Side chains at the interface of a minibinder and methylmalonyl-CoA mutase

An aspartate on the last helix of the target presents its negative charge to the binder, which surrounds it with basic, aromatic and aliphatic side chains. The target is methylmalonyl-CoA mutase from Phytohabitans flavus, possibly a single domain of it, and the binder is a helical protein of 78 residues. None of these designs has been made or assayed, so every structure and binding effect is a prediction.

Target sequence: MPIRVAIFKPGLDSHYRGALTISRHLASRGMEVVYLGNQLPAGAARAALQEDVDVLGISSLSGNHLATVPAVIAELRAQGGQNILVVLGGIIPDIDRPLMFEAGVQRIFGPGTPLEHIAQEITLLVRERDAADASVPIGSPL

Starting binder sequence: DRRRLLAALERDPAAFRAFQERFTAEAKAFLVENGLSPELFEAIEKKYPAPDTPIGYLQFVRNFERIARRKIAALRAQ

The two are predicted to dock like this:
Amino acid sequence: MPIRVAIFKPGLDSHYRGALTISRHLASRGMEVVYLGNQLPAGAARAALQEDVDVLGISSLSGNHLATVPAVIAELRAQGGQNILVVLGGIIPDIDRPLMFEAGVQRIFGPGTPLEHIAQEITLLVRERDAADASVPIGSPL
Amino acid sequence: DRRRLLAALERDPAAFRAFQERFTAEAKAFLVENGLSPELFEAIEKKYPAPDTPIGYLQFVRNFERIARRKIAALRAQ
Repeated sequence: MPIRVAIFKPGLDSHYRGALTISRHLASRGMEVVYLGNQLPAGAARAALQEDVDVLGISSLSGNHLATVPAVIAELRAQGGQNILVVLGGIIPDIDRPLMFEAGVQRIFGPGTPLEHIAQEITLLVRERDAADASVPIGSPL
Repeated sequence: DRRRLLAALERDPAAFRAFQERFTAEAKAFLVENGLSPELFEAIEKKYPAPDTPIGYLQFVRNFERIARRKIAALRAQ
């Protein structure tokens, strides 16, 4: 099953490592990518659930991550998306990174991160989730 | 059509309740037919709680299917 990734942004990113550049690279690696464009947190969460994605990528360049990221993750959890892994790309000051991880972000990718590394980390995250799911305890076999 | 099913369940609470009851019964029967304990349903529900909304419940259905298929595949590989 291909890894499914949704990407949204609270604002427009014109940098070469913007959401569309990342989307093309992930697709070239065999992932299914849904670009959601600009979204409010509840809309991004609902779209990610409707698309049945493995990973929701937040593309944030300056200013809004402290409000947006926790709100998106809270909406995901409230709507039943606990299985959806969240990654954050963009310019995230070092002092803010612990707050992003505490909110539930699994990885943060700064502007200089190689696209291949992003794809590898997404693959690793999905494999780790799937392995943890395989360990769900059951009673004795019948 | 996931979007169409979701819209139907969102506008009809009785249909949503019937869907939940039917899925619960069918999912547990499916587990037993494949040599798994029906208690796996509750274990998955504990890990991925099903909100009492159609969109949240459909996500739980996906999580159940994903985990159950992996468990069945693991049994068949033994």

That aspartate is the target's Asp133. The site also includes a stretch from Arg46 to Asp52, a loop around Gly80 and Asn83, and a tail from Val136 to Leu142. Substitutions are all in the binder, and each mutant is built on and compared with the template, meaning the best design so far.

What does E10L do in the binder's first helix? The mutant underperforms in silico. Glu10 forms a salt bridge with the target's Arg46, which uncharged leucine cannot do, and the mutant has no reliable docked arrangement. The lost charge pair is the likely cause.

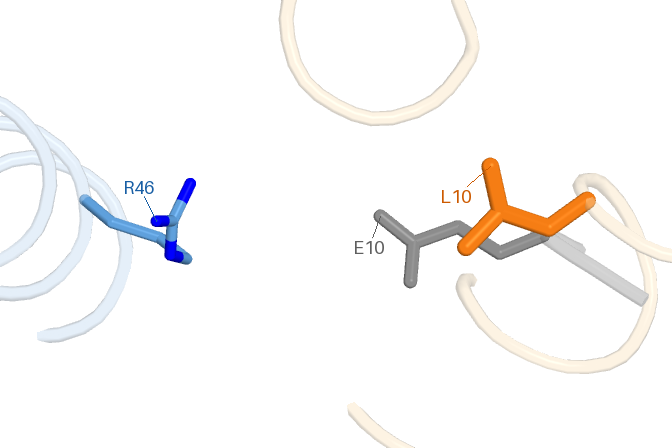
E10L beside the target's Arg46, with the old side chain gray, the new one orange and target residues blue. In every panel, a dashed line is a polar contact in that particular model; the text follows the consensus of the predictions, so the two can differ.

How do R2S, in the first helix, and Y48N, in a loop, fare together? The predicted effect is strongly negative. Arg2 hydrogen-bonds to the backbone of the target's Leu49, while Tyr48 lies against Gln82, Asn83 and Asp133 and hydrogen-bonds to the last. With both shortened, the binder cannot be placed confidently, and neither substitution can be singled out.

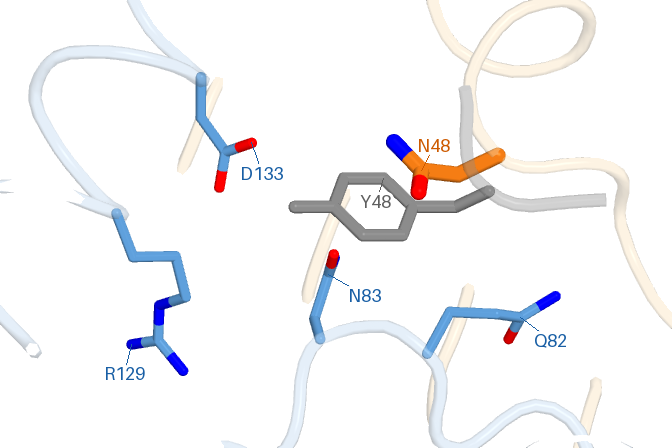
Y48N with the target's Gln82, Asn83, Arg129 and Asp133.

What happens with R2Y? It outperforms the template in silico and is carried forward. Arginine's hydrogen bond to the target's Leu49 gives way to a tyrosine resting on Gln50, and the binder's Arg62 picks up a bond to the Leu49 backbone. The binder's Lys71 also meets Ala134. The ring plausibly adds packing while that backbone keeps a partner.

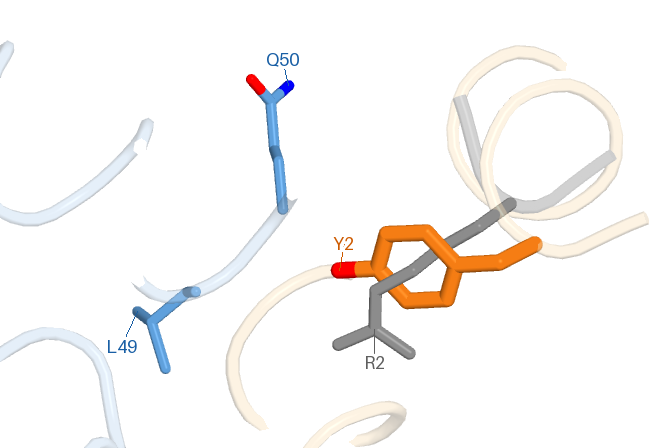
R2Y with the target's Leu49 and Gln50.

What comes of pairing E10D with I55F, in the fourth helix? The predicted effect is negative. Aspartate keeps the charge but loses the bridge to the target's Arg46, presumably being too short. Phe55 extends isoleucine's contact with Arg46 and Leu49 to Gln50 and Gln79, yet the binder's Tyr2 loses Gln50, Arg3 its salt bridge to Glu51, and Gln59 its hydrogen bond to Asn83. Either substitution could be responsible.

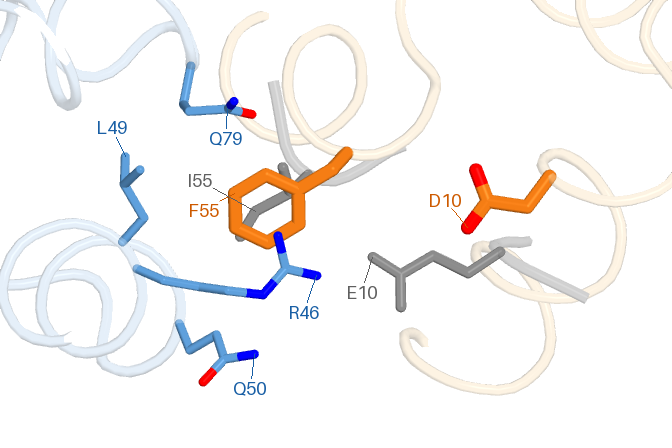
I55F and E10D with the target's Arg46, Leu49, Gln50 and Gln79.

How does Y2K perform alongside A43G, in the third helix? The predicted effect is about neutral, and the template stays. Lys2 gives up tyrosine's packing on the target's Gln50 for a salt bridge to Asp52 and a hydrogen bond to the Leu49 backbone, which the binder's Arg62 relinquishes. Residue 43 only grazes Val136 either way. Polar contacts may be compensating for the ring, though A43G clouds the comparison.

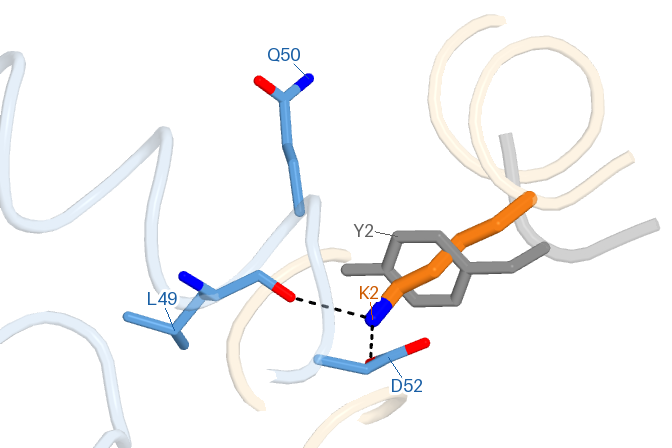
Y2K with the target's Leu49, Gln50 and Asp52.

What follows from L40Y, in the third helix, with T53I, in a loop? This mutant outperforms by a wide margin in silico and becomes the template. Leu40 touches only the target's Val136, whereas Tyr40 spreads over Val136, Pro137 and Ile138, a nonpolar stretch well suited to a broad ring. Ile53 brushes Ala78 and Gln79, where threonine has no lasting contact. The tyrosine looks the larger contributor, but the two arrive together.

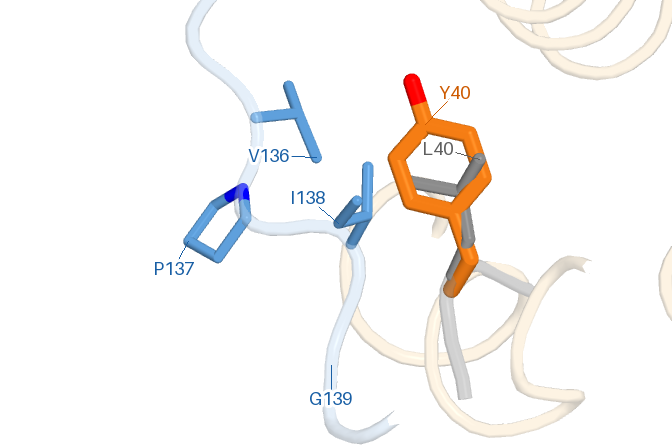
L40Y with the target's Val136, Pro137, Ile138 and Gly139.

What is the effect of R62K in the fourth helix? The mutant badly underperforms in silico. Lysine keeps the packing and salt bridge with the target's Asp52 but loses arginine's hydrogen bonds to the backbone of Leu49 and Gln50. Charge alone seems insufficient here, since arginine's forked guanidinium group can serve a carboxylate and backbone carbonyls at once.

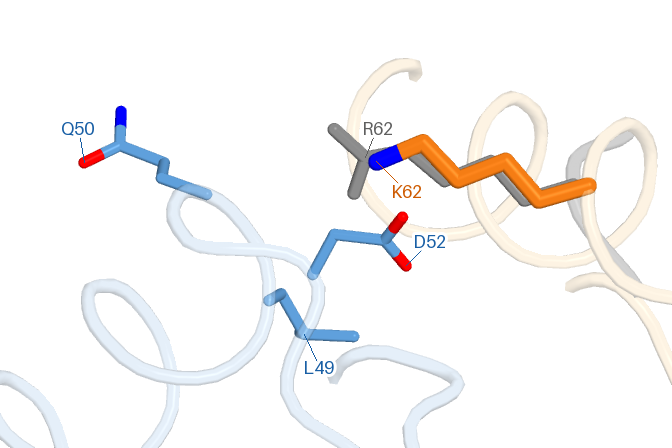
R62K with the target's Leu49, Gln50 and Asp52.

How does the same helix respond to N63L with R66Y? The predicted effect is sharply negative. Asn63 hydrogen-bonds to the target's Asn83, and Arg66 pairs with Asp133 despite the like charge of Arg129 nearby. Leucine cannot make that hydrogen bond, nor tyrosine the salt bridge, and no dependable binding geometry emerges. Either loss, or both, may explain it.

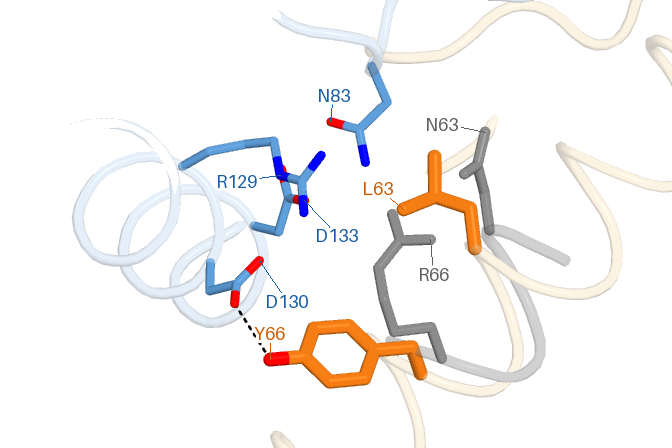
R66Y and N63L with the target's Asn83, Arg129, Asp130 and Asp133.

What does Q59G do, also in the fourth helix? In silico, it underperforms severely. Gln59 sits against the target's Leu49 and Gly80 and hydrogen-bonds to Asn83, while glycine holds none of them. Removing the side chain probably leaves a gap in the interface, and glycine may also loosen the helix.

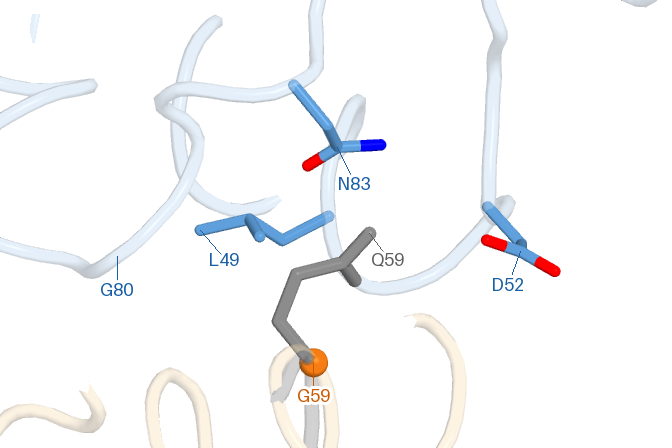
Q59G with the target's Leu49, Asp52, Gly80 and Asn83.

Where does Y40S leave the design? The predicted effect is large and negative. Serine still touches the target's Ile138 but loses Val136 and Pro137, and new contacts from the binder's Lys71 do not make up for it. This single substitution supports the idea that broad coverage of the tail matters at position 40.

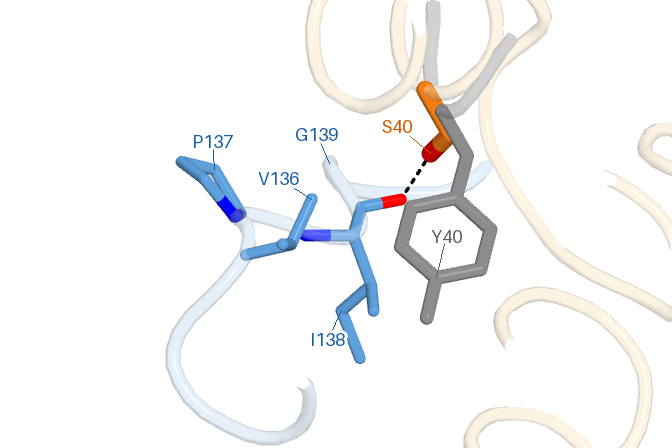
Y40S with the target's Val136, Pro137, Ile138 and Gly139.

What about R70F, late in the fourth helix? It underperforms the template in silico. Arg70 forms a salt bridge with the target's Asp130 while lying near positively charged Arg129. Phenylalanine removes that repulsion and rests on Asp130 and Ala134, but the charge pair appears to be worth more.

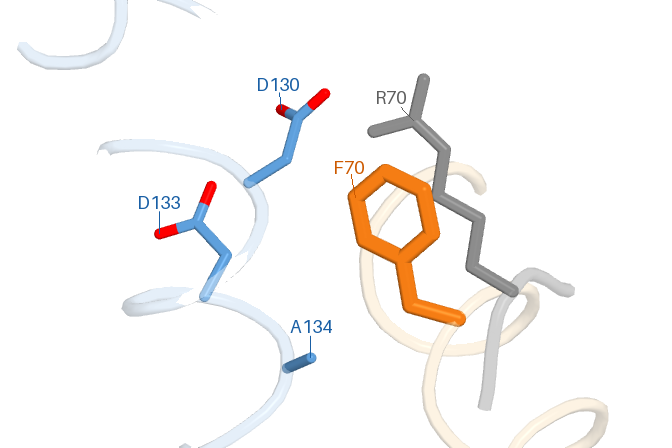
R70F with the target's Asp130, Asp133 and Ala134.

How does I44F fare in the third helix? Its predicted effect is heavily negative. Ile44 only skims the target's Val136, yet with phenylalanine the complex has no trustworthy arrangement. The contacts do not explain this, although a bulky ring might disturb the binder's own packing.

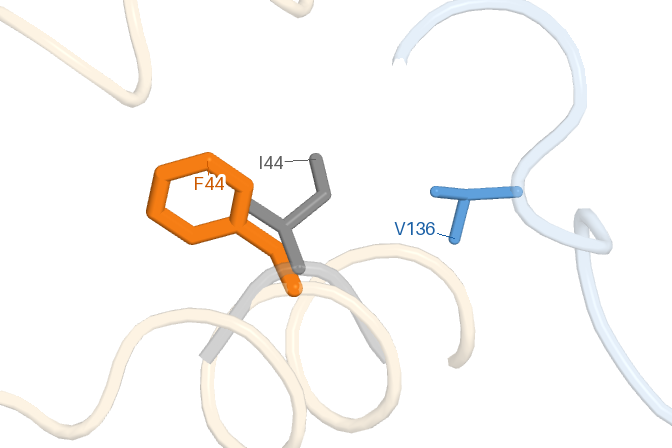
I44F with the target's Val136.

What results from E10W with V32K, in the second helix? The pair greatly underperforms in silico. Glu10 bridges to the target's Arg46 and Val32 touches Leu142, but neither replacement keeps a stable target contact. The binder's Arg66 also switches from Asp133 to Asp52. The blame cannot be divided, though every replacement tried for Glu10 accompanies a poorer prediction.

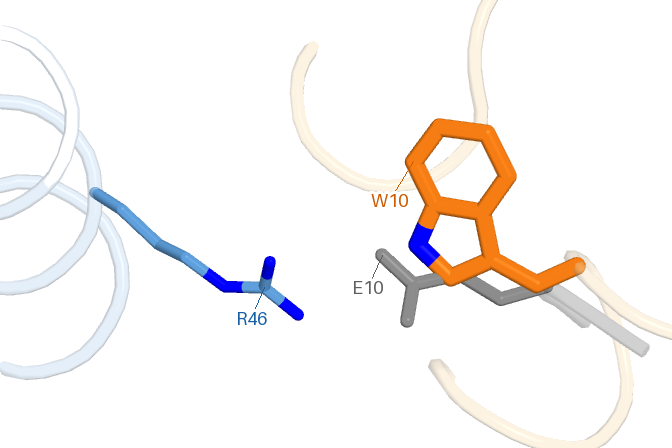
E10W with the target's Arg46.

What does Q59N change? The predicted effect is positive, and this mutant becomes the template. Asparagine keeps the packing on the target's Leu49 and the hydrogen bond to Asn83, and turns glutamine's simple contact with Gly80 into a backbone hydrogen bond. Given the glycine result, this position seems to need an amide, with the shorter one better placed for the loop.

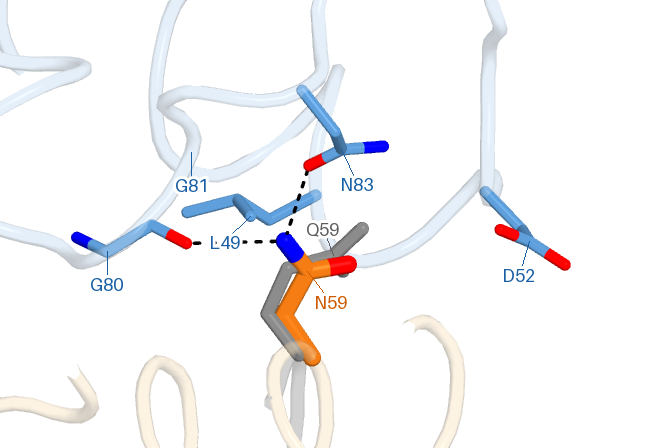
Q59N with the target's Leu49, Asp52, Gly80, Gly81 and Asn83.

How does Y2Q compare? The mutant underperforms in silico. Tyrosine's packing on the target's Gln50 disappears, and glutamine finds no consistent partner. Unlike lysine earlier, it has no charge to offer Asp52, which may be why nothing offsets the loss of the ring.

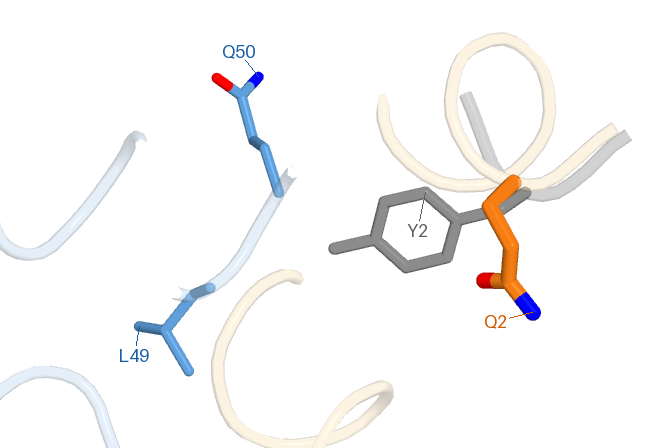
Y2Q with the target's Leu49 and Gln50.

What is the consequence of I67V in the fourth helix? A large negative effect is predicted. Valine keeps isoleucine's contact with the target's Asp133 and adds Val136, while the binder's Ser37, Tyr40 and Arg70 also gain contacts. These changes do not account for the outcome, and they show that a more extensive set of contacts need not mean better predicted binding.

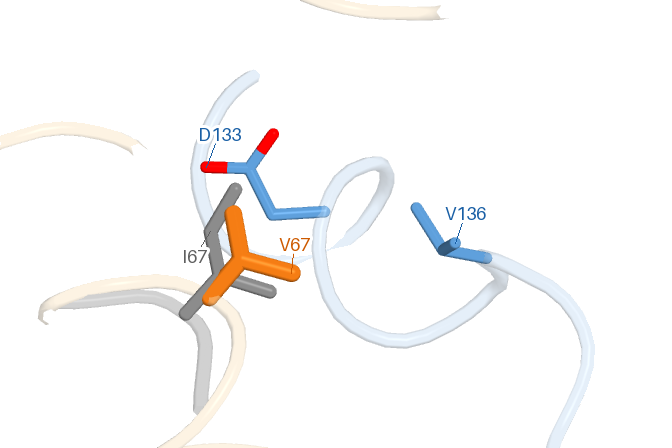
I67V with the target's Asp133 and Val136.

The best design overall carries R2Y, L40Y, T53I and Q59N. It far outperforms the starting binder in silico, and its interface is modelled with confidence.

Final binder sequence: DYRRLLAALERDPAAFRAFQERFTAEAKAFLVENGLSPEYFEAIEKKYPAPDIPIGYLNFVRNFERIARRKIAALRAQ

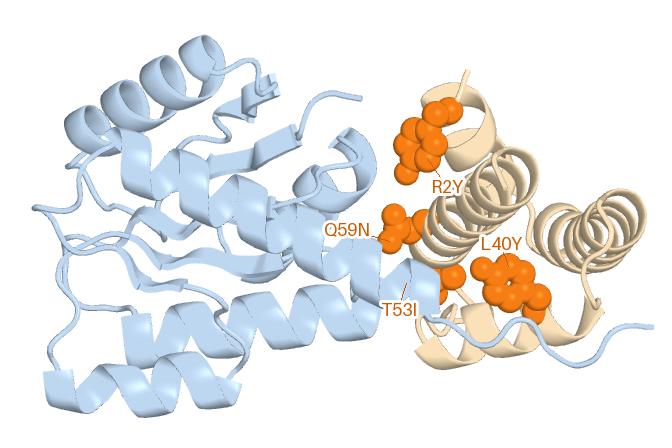
The whole final complex, with the target pale blue, the binder pale orange and side chains that differ from the start shown as orange spheres.

For this target, the predictions favor a charged and polar center flanked by aromatic packing. Among the binder's charged residues, they favor glutamate at 10 for the target's Arg46, arginine at 62 for Asp52 and the neighboring backbone, and arginine at 70 for Asp130. Asparagine at 59 suits the target's Gly80 and Asn83. Tyrosine at 40 covers the nonpolar tail from Val136 to Ile138, and tyrosine at 2 rests on Gln50, although lysine may serve there too. The binder's Tyr48, Asn63 and Arg66, which meet the target's Asn83 or Asp133, look worth keeping, but each is changed only as part of a pair.

The predictions argue against trading salt bridges for hydrophobic side chains, cutting back positions 40 or 59 to serine or glycine, and replacing the isoleucines at 44 and 67 with phenylalanine and valine respectively. Even conservative substitutions call for care, since R62K and I67V are predicted to cost a great deal while Q59N is predicted to help.